How does a protein grip a surface that is oily in one place and charged right next door? Our target, a bacterial DUF5615 domain-containing protein, presents a helix bearing aromatic and aliphatic side chains, a strand offering backbone hydrogen bonds, and loops dotted with charges. Our binder is a nanobody of 125 residues. Every structure and every verdict on binding here comes from computation, not measurement.

The target sequence: MRLLSDENFNGNIVRGLFLRQPSLDLLRVQDVNLLHVDDPEILEWAAKNNRILLTHDRATMPDFAYERLFKNQKMSGMFVVSDRMSVRQAIDELLLIIEVTEQSEWDAKVLYLPLD

The starting nanobody: EVQLVESGGGVVQPGRSLRLSCAASGFTISSYGMHWVRQAPGKGLEWIGNIQRGGRKYYNPSLKSLVTISRDDSTNTLYLQMNSLRAEDTAIYYCAREIYEPGVIHFGMKFLDYWGKGTLVTVSS

In silico complex, binder last:
């Protein structure tokens, strides 16, 4: 599963994911020169690179995802992780999703964490 | 049996406001994402917006300043408030239910499993 984290995504979650799964295909926007880039441009890049976006932004990032849909532009999926989750719970739930689902299942979808 | 029944359509003068209703039965409206979609004569379907299970709302950016979606859980009813109506708002207006998947919001009309019959709004100049 190919992931992209936005600039405000909790670095402890990212580090913990790599500790548990060193082969994880996760890029950060910092790693691909997307710092200080507007949210719509981040989503465009994620779609072009077939990456699911990891974010804590439940307020505005989903609005930009809807905007892409109305312009007939692809959206490769988004995981919105609550900033109220413990780092351990976020890592455990993200690794479960990575193990039991395939990349293509998330096309045009937003998943909210924690899982119920 | 799942049913969605729209009402409140009719002929309205330009510049006026109109509120459409969608009465749902056979399911609890607050347990699903609920959508408004319209189709103008000779045109394809146009998504207006939705209200998700948690009450979060999303709107078509071209309509966002003109419409408001709400729901009343006690009457199991979805609403569309439309303001400053124009001739181009003449359409059949549908409510539709988004398929349920725990923790997931779906982006696309292919994810709408039940539709009402529609209500016609005619904006007469």
């Amino acid at each position: 599963m190919r992931l992209l984290s936005d600039e405000n995504f909790n670095g402890n979650i990212v580090r913990g994911l790599f500790l548990r799964q060193p082969s994880l295909d996760l890029l950060r926007v910092q790693d691909v020169n997307l710092l200080h880039v507007d949210d719509p441009e981040i989503l465009e890049w994620a779609a072009k690179n077939n990456r699911i976006l990891l974010t804590h932004d439940r307020a505005t990032m989903p609005d930009f995802a809807y905007e892409r849909l109305f312009k007939n532009q692809k959206m490769s999926g988004m995981f919105v992780v609550s900033d109220r989750m413990s780092v351990r719970q976020a890592i455990d739930e993200l690794l479960l999703i990575i193990e039991v689902t395939e990349q293509s299942e998330w096309d045009a979808k937003v998943l909210y964490l924690p899982l119920d | 049996e799942v049913q969605l029944v729209e009402s409140g359509g009719g002929v309205v003068q330009p510049g006026r406001s109109l509120r459409l209703s969608c009465a749902a039965s056979g399911f609890t409206i607050s347990s699903y994402g609920m959508h408004w979609v319209r189709q103008a004569p000779g045109k394809g379907l146009e998504w207006i917006g939705n209200i998700q299970r948690g009450g979060r709302k999303y709107y078509n950016p071209s309509l966002k300043s003109l419409v408001t979606i709400s729901r009343d859980d006690s009457t199991n009813t979805l609403y569309l408030q439309m303001n400053s109506l124009r001739a181009e708002d003449t359409a059949i207006y549908y409510c539709a239910r988004e398929i349920y998947e725990p923790g997931v919001i779906h982006f696309g009309m292919k994810f709408l499993d039940y539709w009402g019959k529609g209500t016609l709004v005619t904006v007469s100049s």

Numbering runs sequentially along each chain, not by an antibody scheme. At the start, the binder's CDR3 loop pairs with the target's backbone at Ala108, Val110 and Tyr112, while CDR2 and nearby framework residues cover the target helix around Tyr66 and Phe70. Each round mutates the current lead, the best design so far, and is judged against it.

Problem: If we introduced Y58F and G108L, should we expect the binder to improve?

Solution: No, expect a decline. In CDR2, Tyr58 rests against target Pro62 and Tyr66 and hydrogen-bonds to Tyr112, while Gly108 in CDR3 only grazes target Leu69. Phenylalanine gives up the hydroxyl, and leucine adds bulk where there was no side chain. Either could hurt, but the variant cannot be placed reliably on the target, so its contacts are unknown. We keep the starting design.

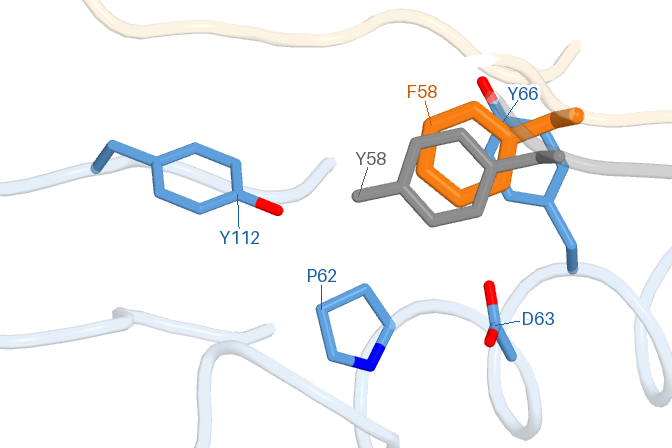
Y58F beside target Pro62, Asp63, Tyr66 and Tyr112, with the old side chain gray, the new one orange and target residues blue. Throughout, dashed lines are the polar contacts of just the one model drawn; the description keeps to bonds found in a majority of the models.

Problem: Would Y58F with E101P be a gain or a loss for binding to the target?

Solution: A large predicted loss. Besides removing the hydroxyl again, we take away the CDR3 glutamate that forms a salt bridge with target Lys109, and proline restricts the loop's backbone. No trustworthy arrangement emerges, and we cannot divide the blame between the two mutations. Both are dropped.

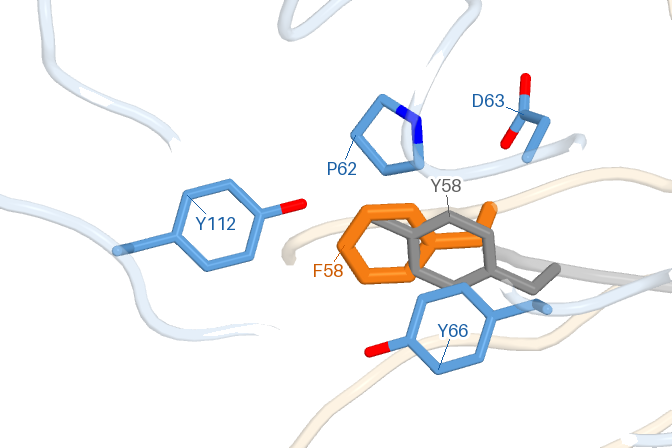
The Y58F mutation of this pair, near target Pro62, Asp63, Tyr66 and Tyr112.

Problem: Could R56Y and V104W give the binder a tighter hold on the target?

Solution: No, a looser hold is predicted. Arg56 in CDR2 lies against target Arg58 and hydrogen-bonds to its backbone, despite their like charges. Val104 in CDR3 touches target Lys109. The new aromatic rings may fit poorly, but the modelled complex is too uncertain to tell us. The starting design remains the current lead.

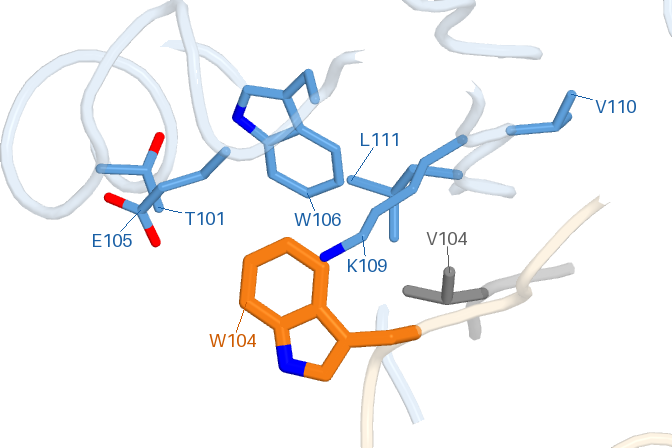
V104W among target residues including Trp106, Lys109, Val110 and Leu111.

Problem: What's the binding verdict on I105E?

Solution: Favorable: stronger predicted binding. Ile105 in CDR3 sits against target Tyr66 and Tyr112, with a backbone hydrogen bond to Val110. Glutamate keeps that bond and the packing on Tyr112, gives up the packing on Tyr66, and adds a hydrogen bond to Tyr112. Tyrosine has a polar hydroxyl as well as a ring, which probably explains why a carboxylate suits this spot. I105E is carried forward.

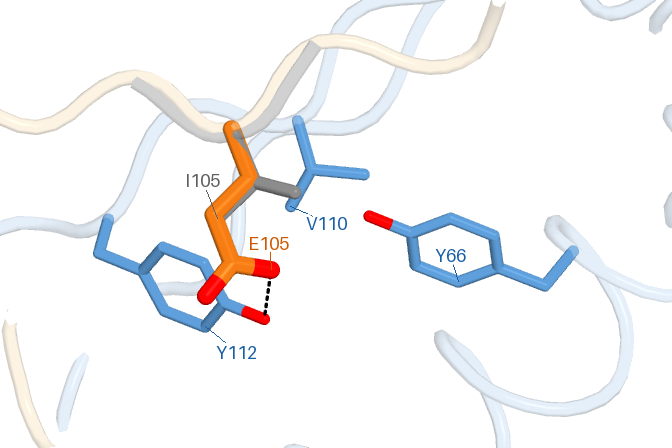
I105E with target Tyr66, Val110 and Tyr112.

Problem: Does the variant with Y58L and E105I bind the target more tightly than the current lead?

Solution: No; predicted binding is far weaker. Binder Tyr58 and Glu105 each hydrogen-bond to target Tyr112, and neither replacement side chain can do so. We also lose the ring that covers target Pro62, Asp63 and Tyr66. These are plausible causes only, since the variant has no dependable modelled position. We discard it.

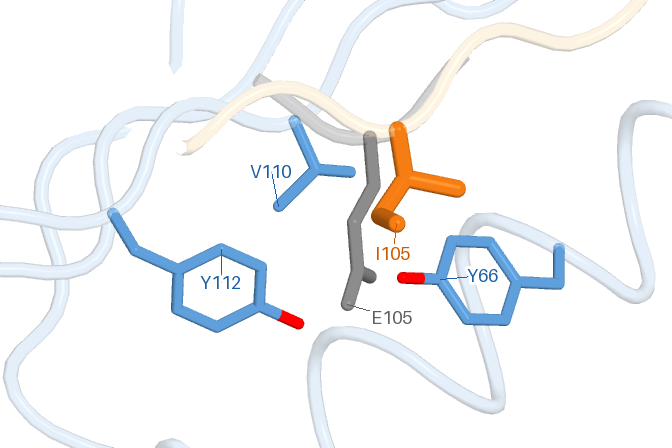
E105I with target Tyr66, Val110 and Tyr112.

Problem: Is binding to the target worse or better with G103N?

Solution: Far better, by prediction. Gly103 in CDR3 offers only a backbone hydrogen bond to target Tyr112. Asparagine retains it, adds hydrogen bonds to the backbone of target Tyr112, Pro114 and Asp116, and nestles against Leu115 and Asp116. An amide both donates and accepts hydrogen bonds, which seems to suit the target's tail in this design. G103N joins the current lead.

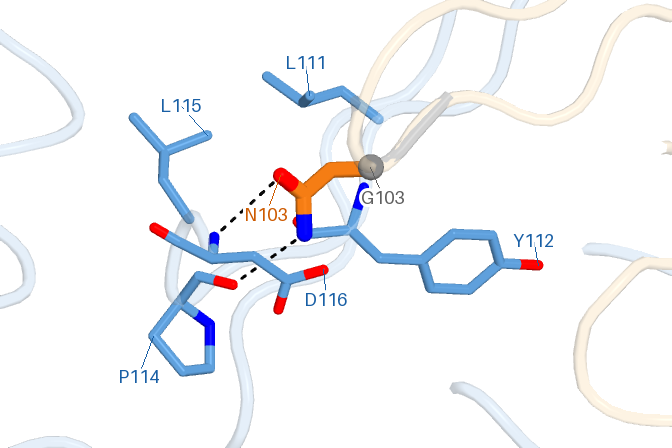
G103N beside target Leu111, Tyr112, Pro114, Leu115 and Asp116.

Problem: If we introduced N103M, should we expect the binder to improve?

Solution: No, expect a decline. Methionine preserves the backbone pairing with target Tyr112 and lies against Tyr112 and Leu115, but the amide's hydrogen bonds disappear. Nonpolar contact apparently does not make up for them here, so Asn103 stays.

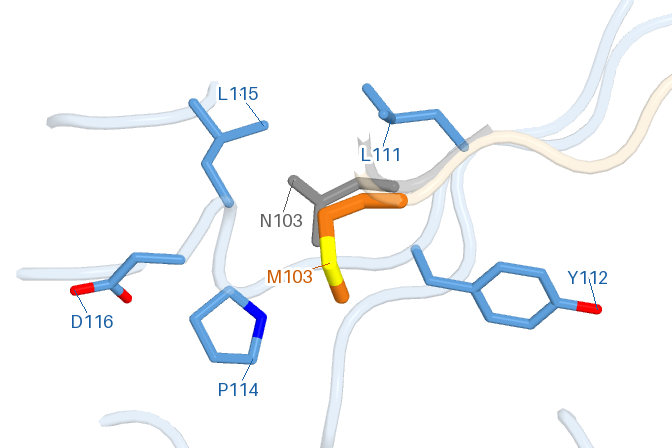
N103M beside target Leu111, Tyr112, Pro114, Leu115 and Asp116.

Problem: Would N103V be a gain or a loss for binding?

Solution: A predicted loss, and a large one. Valine touches target Leu111 and Leu115 and still pairs with the Tyr112 backbone, but its side chain makes no hydrogen bonds. It also branches right beside its own backbone, which may be why it fares worse than flexible methionine. We leave it behind.

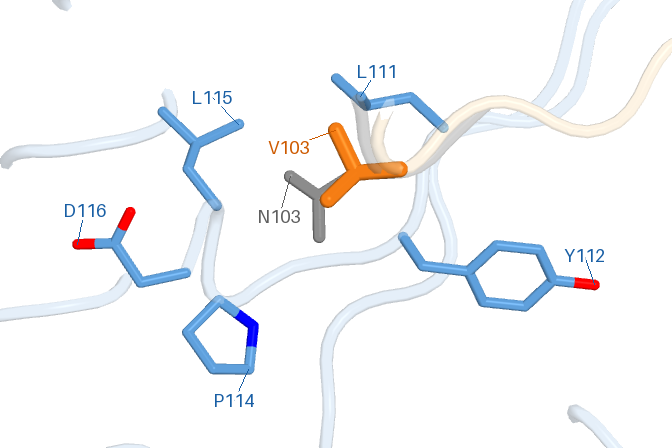
N103V beside target Leu111, Tyr112, Pro114, Leu115 and Asp116.

Problem: Could P102E give the binder a tighter hold?

Solution: No, the computed hold is looser. Pro102 in CDR3 merely brushes target Leu111, whereas glutamate comes up against target Asp116. Bringing two negative charges together may be costly, and so may losing proline's stiffening of the loop. The proline stays.

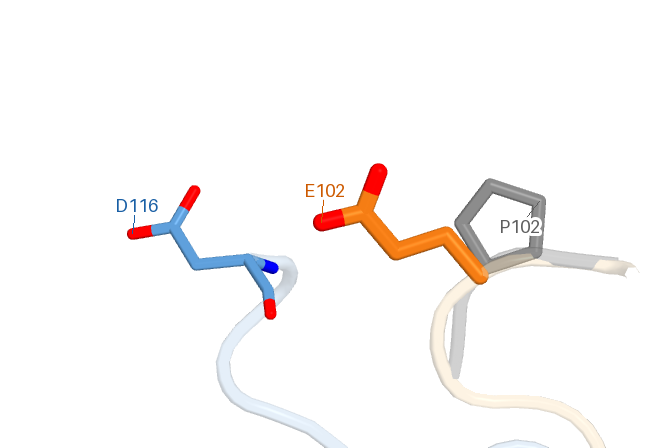
P102E next to target Asp116.

Problem: What's the binding verdict on N103Y?

Solution: Unfavorable: weaker predicted binding. Tyrosine keeps the backbone pairing with target Tyr112 and the contact with Leu115 and Asp116. It even hydrogen-bonds to the Leu115 backbone, but forfeits asparagine's side-chain bonds to Tyr112, Pro114 and Asp116. The reach of a polar group seems to matter, and we keep the shorter residue.

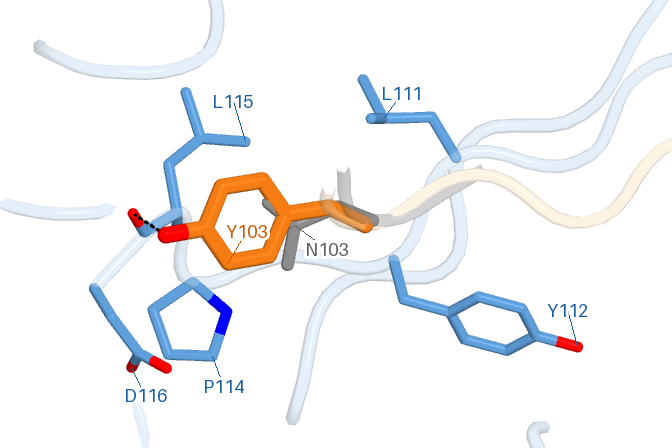
N103Y beside target Leu111, Tyr112, Pro114, Leu115 and Asp116.

Problem: Does the V104L variant bind the target more tightly than the current lead?

Solution: No; binding is predicted to be much weaker. Binder Val104 now rests on target Trp106 and Lys109. Leucine keeps Trp106 but trades Lys109 for Leu111, and over in the framework, Pro61 loses touch with target Phe70. One extra carbon may be enough to shift how the whole binder sits. Valine is retained.

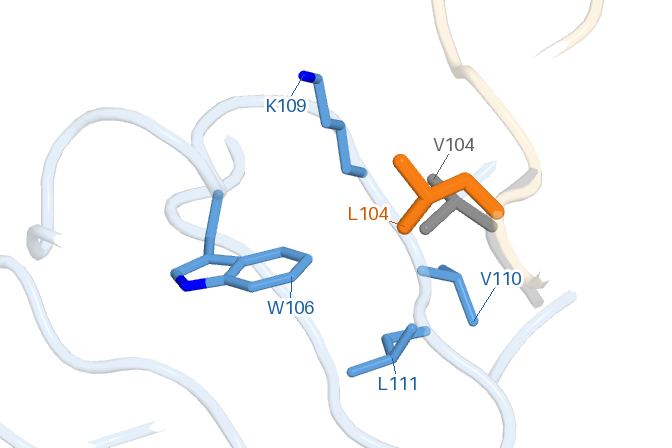
V104L with target Trp106, Lys109, Val110 and Leu111.

Problem: Is binding worse or better with Y59R?

Solution: Neither; the prediction is about unchanged. Tyr59 in CDR2 has no consistent contact with the target, and arginine only skims target Phe70. Binder Phe107 loses its contact with target Leu69 at no evident net cost. The mutation is not adopted.

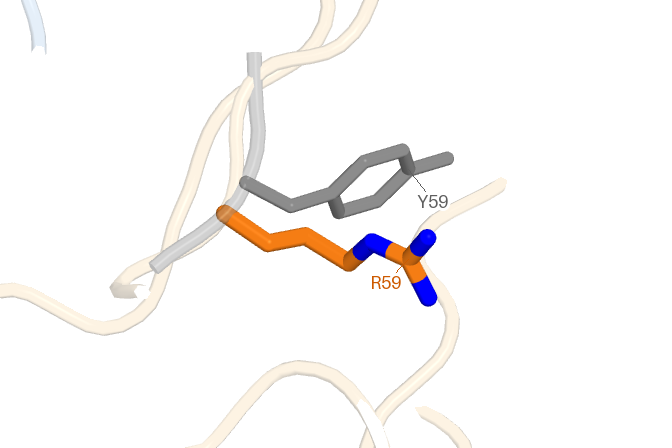
Y59R, with no target residue near enough to be drawn.

Problem: If we introduced N50P, should we expect the binder to improve?

Solution: Yes, improvement is expected. Asn50 in CDR2 hydrogen-bonds to target Tyr66 in the starting design, but in the current lead it has no stable partner on the target. Proline lays its ring against Tyr66, plausibly turning an idle polar position into useful nonpolar contact. We carry N50P forward.

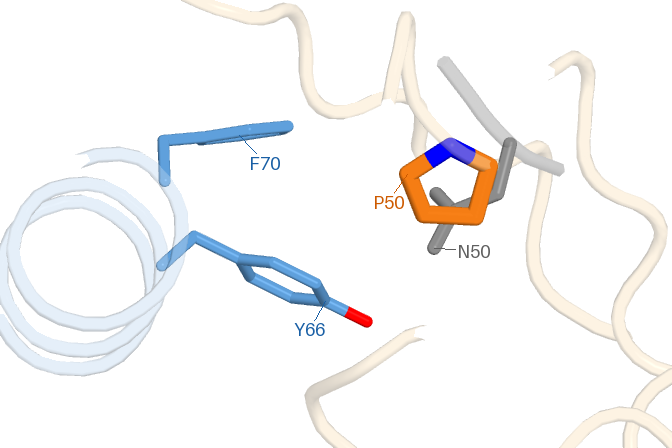
N50P near target Tyr66 and Phe70.

Problem: Would H106D be a gain or a loss for binding to the target?

Solution: A large predicted loss. His106 in CDR3 leans on target Lys109, and aspartate keeps that contact while adding a salt bridge. Yet elsewhere binder Trp47, Asn60 and Val104 lose their contacts with target Leu69, Phe70 and Trp106, respectively. The attractive charge pair seems to come at the expense of the wider fit, and histidine stays.

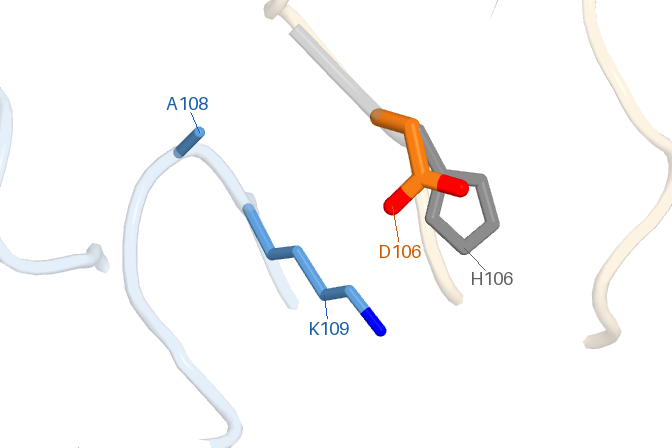
H106D with target Ala108 and Lys109.

Problem: Could F107L and K110R give the binder a tighter hold on the target?

Solution: Yes, a far tighter hold is predicted. Phe107 in CDR3 occupies a nonpolar patch formed by target Ala65, Tyr66, Leu69, Met75, Ala108 and Val110. Leucine reaches all but Met75, adds Lys109, and preserves the backbone bond to Ala108. Binder Lys110 hardly reaches target Ala108, whereas arginine forms a salt bridge with target Asp107. Binder Glu105 also gains a hydrogen bond to target Tyr66. Better fit, the new charge pair or both may be responsible, since neither mutation is tested alone. Both enter the current lead.

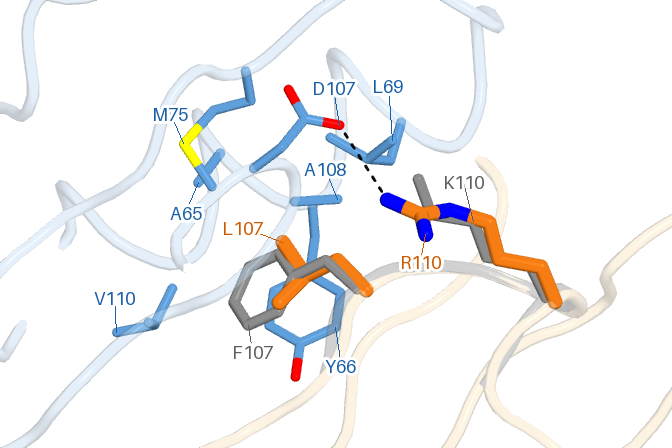
F107L and K110R with target Ala65, Tyr66, Leu69, Met75, Asp107, Ala108 and Val110.

Problem: What's the binding verdict on P50A?

Solution: Unfavorable: weaker computed binding. Alanine fails to maintain proline's contact with target Tyr66. Binder Pro61 picks up target Glu67, but binder Leu107 loses target Lys109. This supports the idea that the proline ring supplies useful packing, and we keep it.

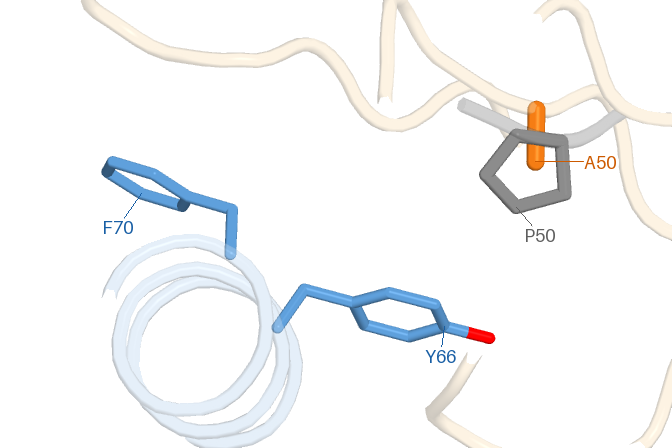
P50A near target Tyr66 and Phe70.

Problem: Does the N103G variant bind more tightly than the current lead?

Solution: No, predicted binding is essentially unchanged. Glycine retains the backbone pairing with target Tyr112 while losing the amide's hydrogen bonds and the contact with target Leu115. The contacts do not explain why undoing a large earlier gain costs so little. Perhaps the mutations adopted since that round make these bonds dispensable. Asn103 stays in place.

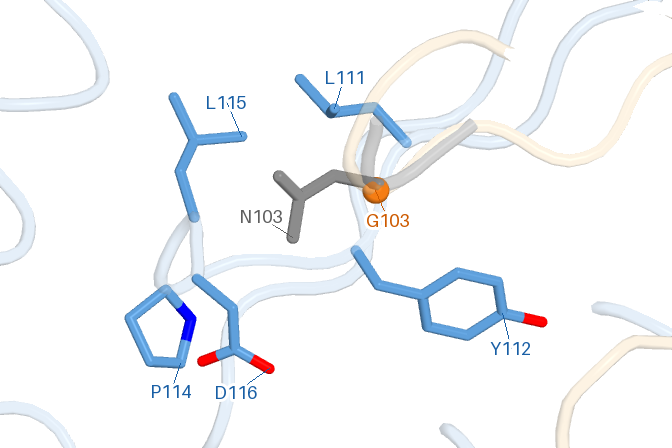
N103G beside target Leu111, Tyr112, Pro114, Leu115 and Asp116.

Problem: Is binding to the target worse or better with Y59V?

Solution: Neither; no real change is predicted. Tyrosine and valine alike make only glancing contact with target Phe70. Together with the arginine result, this suggests that binder position 59 is peripheral. The current lead stands.

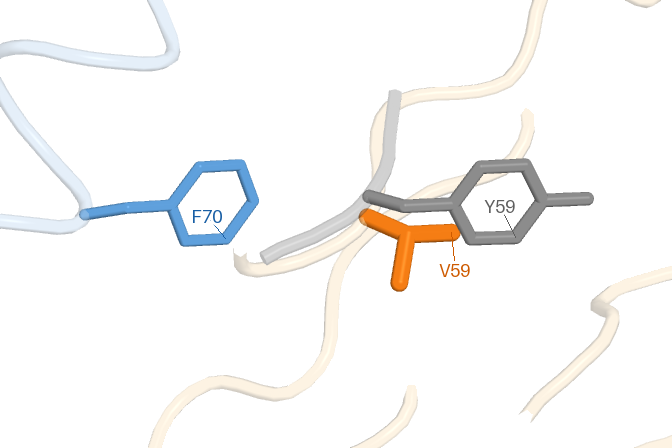
Y59V near target Phe70.

The best design overall carries N50P, G103N, I105E, F107L and K110R. It is predicted to bind far better than the starting nanobody, and its interface is modelled with confidence.

Its sequence: EVQLVESGGGVVQPGRSLRLSCAASGFTISSYGMHWVRQAPGKGLEWIGPIQRGGRKYYNPSLKSLVTISRDDSTNTLYLQMNSLRAEDTAIYYCAREIYEPNVEHLGMRFLDYWGKGTLVTVSS

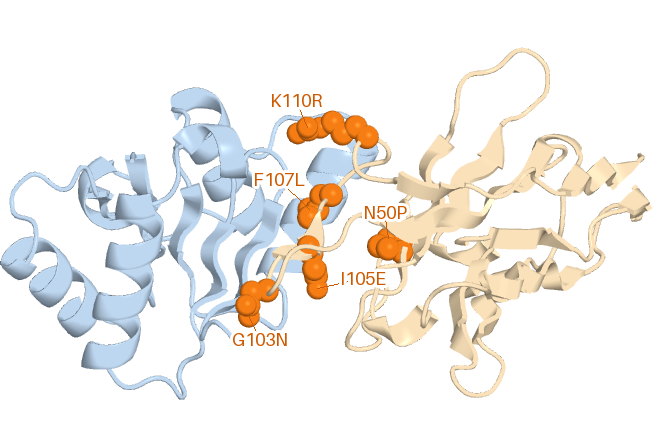
The whole final complex, with the target pale blue, the binder pale orange and the side chains that differ from the start as orange spheres.

So what does this target want from a binder? The predictions favor a CDR3 whose backbone at positions 103, 105 and 107 pairs with target Tyr112, Val110 and Ala108. On that frame, they favor glutamate at 105 to hydrogen-bond with the target's tyrosines and, as a pair, leucine at 107 for the nonpolar patch and arginine at 110 for target Asp107. Binder Glu101, Val104, His106 and Phe111 surround target Lys109. At binder position 103, asparagine is favored, although glycine does about as well in the final setting.

Against the target helix, the predictions favor rings: proline at binder position 50 and the retained Trp47 and Tyr58 meet target Tyr66, while binder Trp47, Asn60 and Pro61 cover target Phe70. Binder position 59 tolerates both replacements tried.

The predictions argue against methionine, valine or tyrosine at binder position 103, leucine at 104, glutamate at 102 and aspartate at 106. Replacing binder Arg56, Tyr58, Glu101 or Gly108, or putting tryptophan at 104, also deserves caution, though those mutations appear only in pairs. Above all, a new local contact is not expected to help if it unseats the packing around it.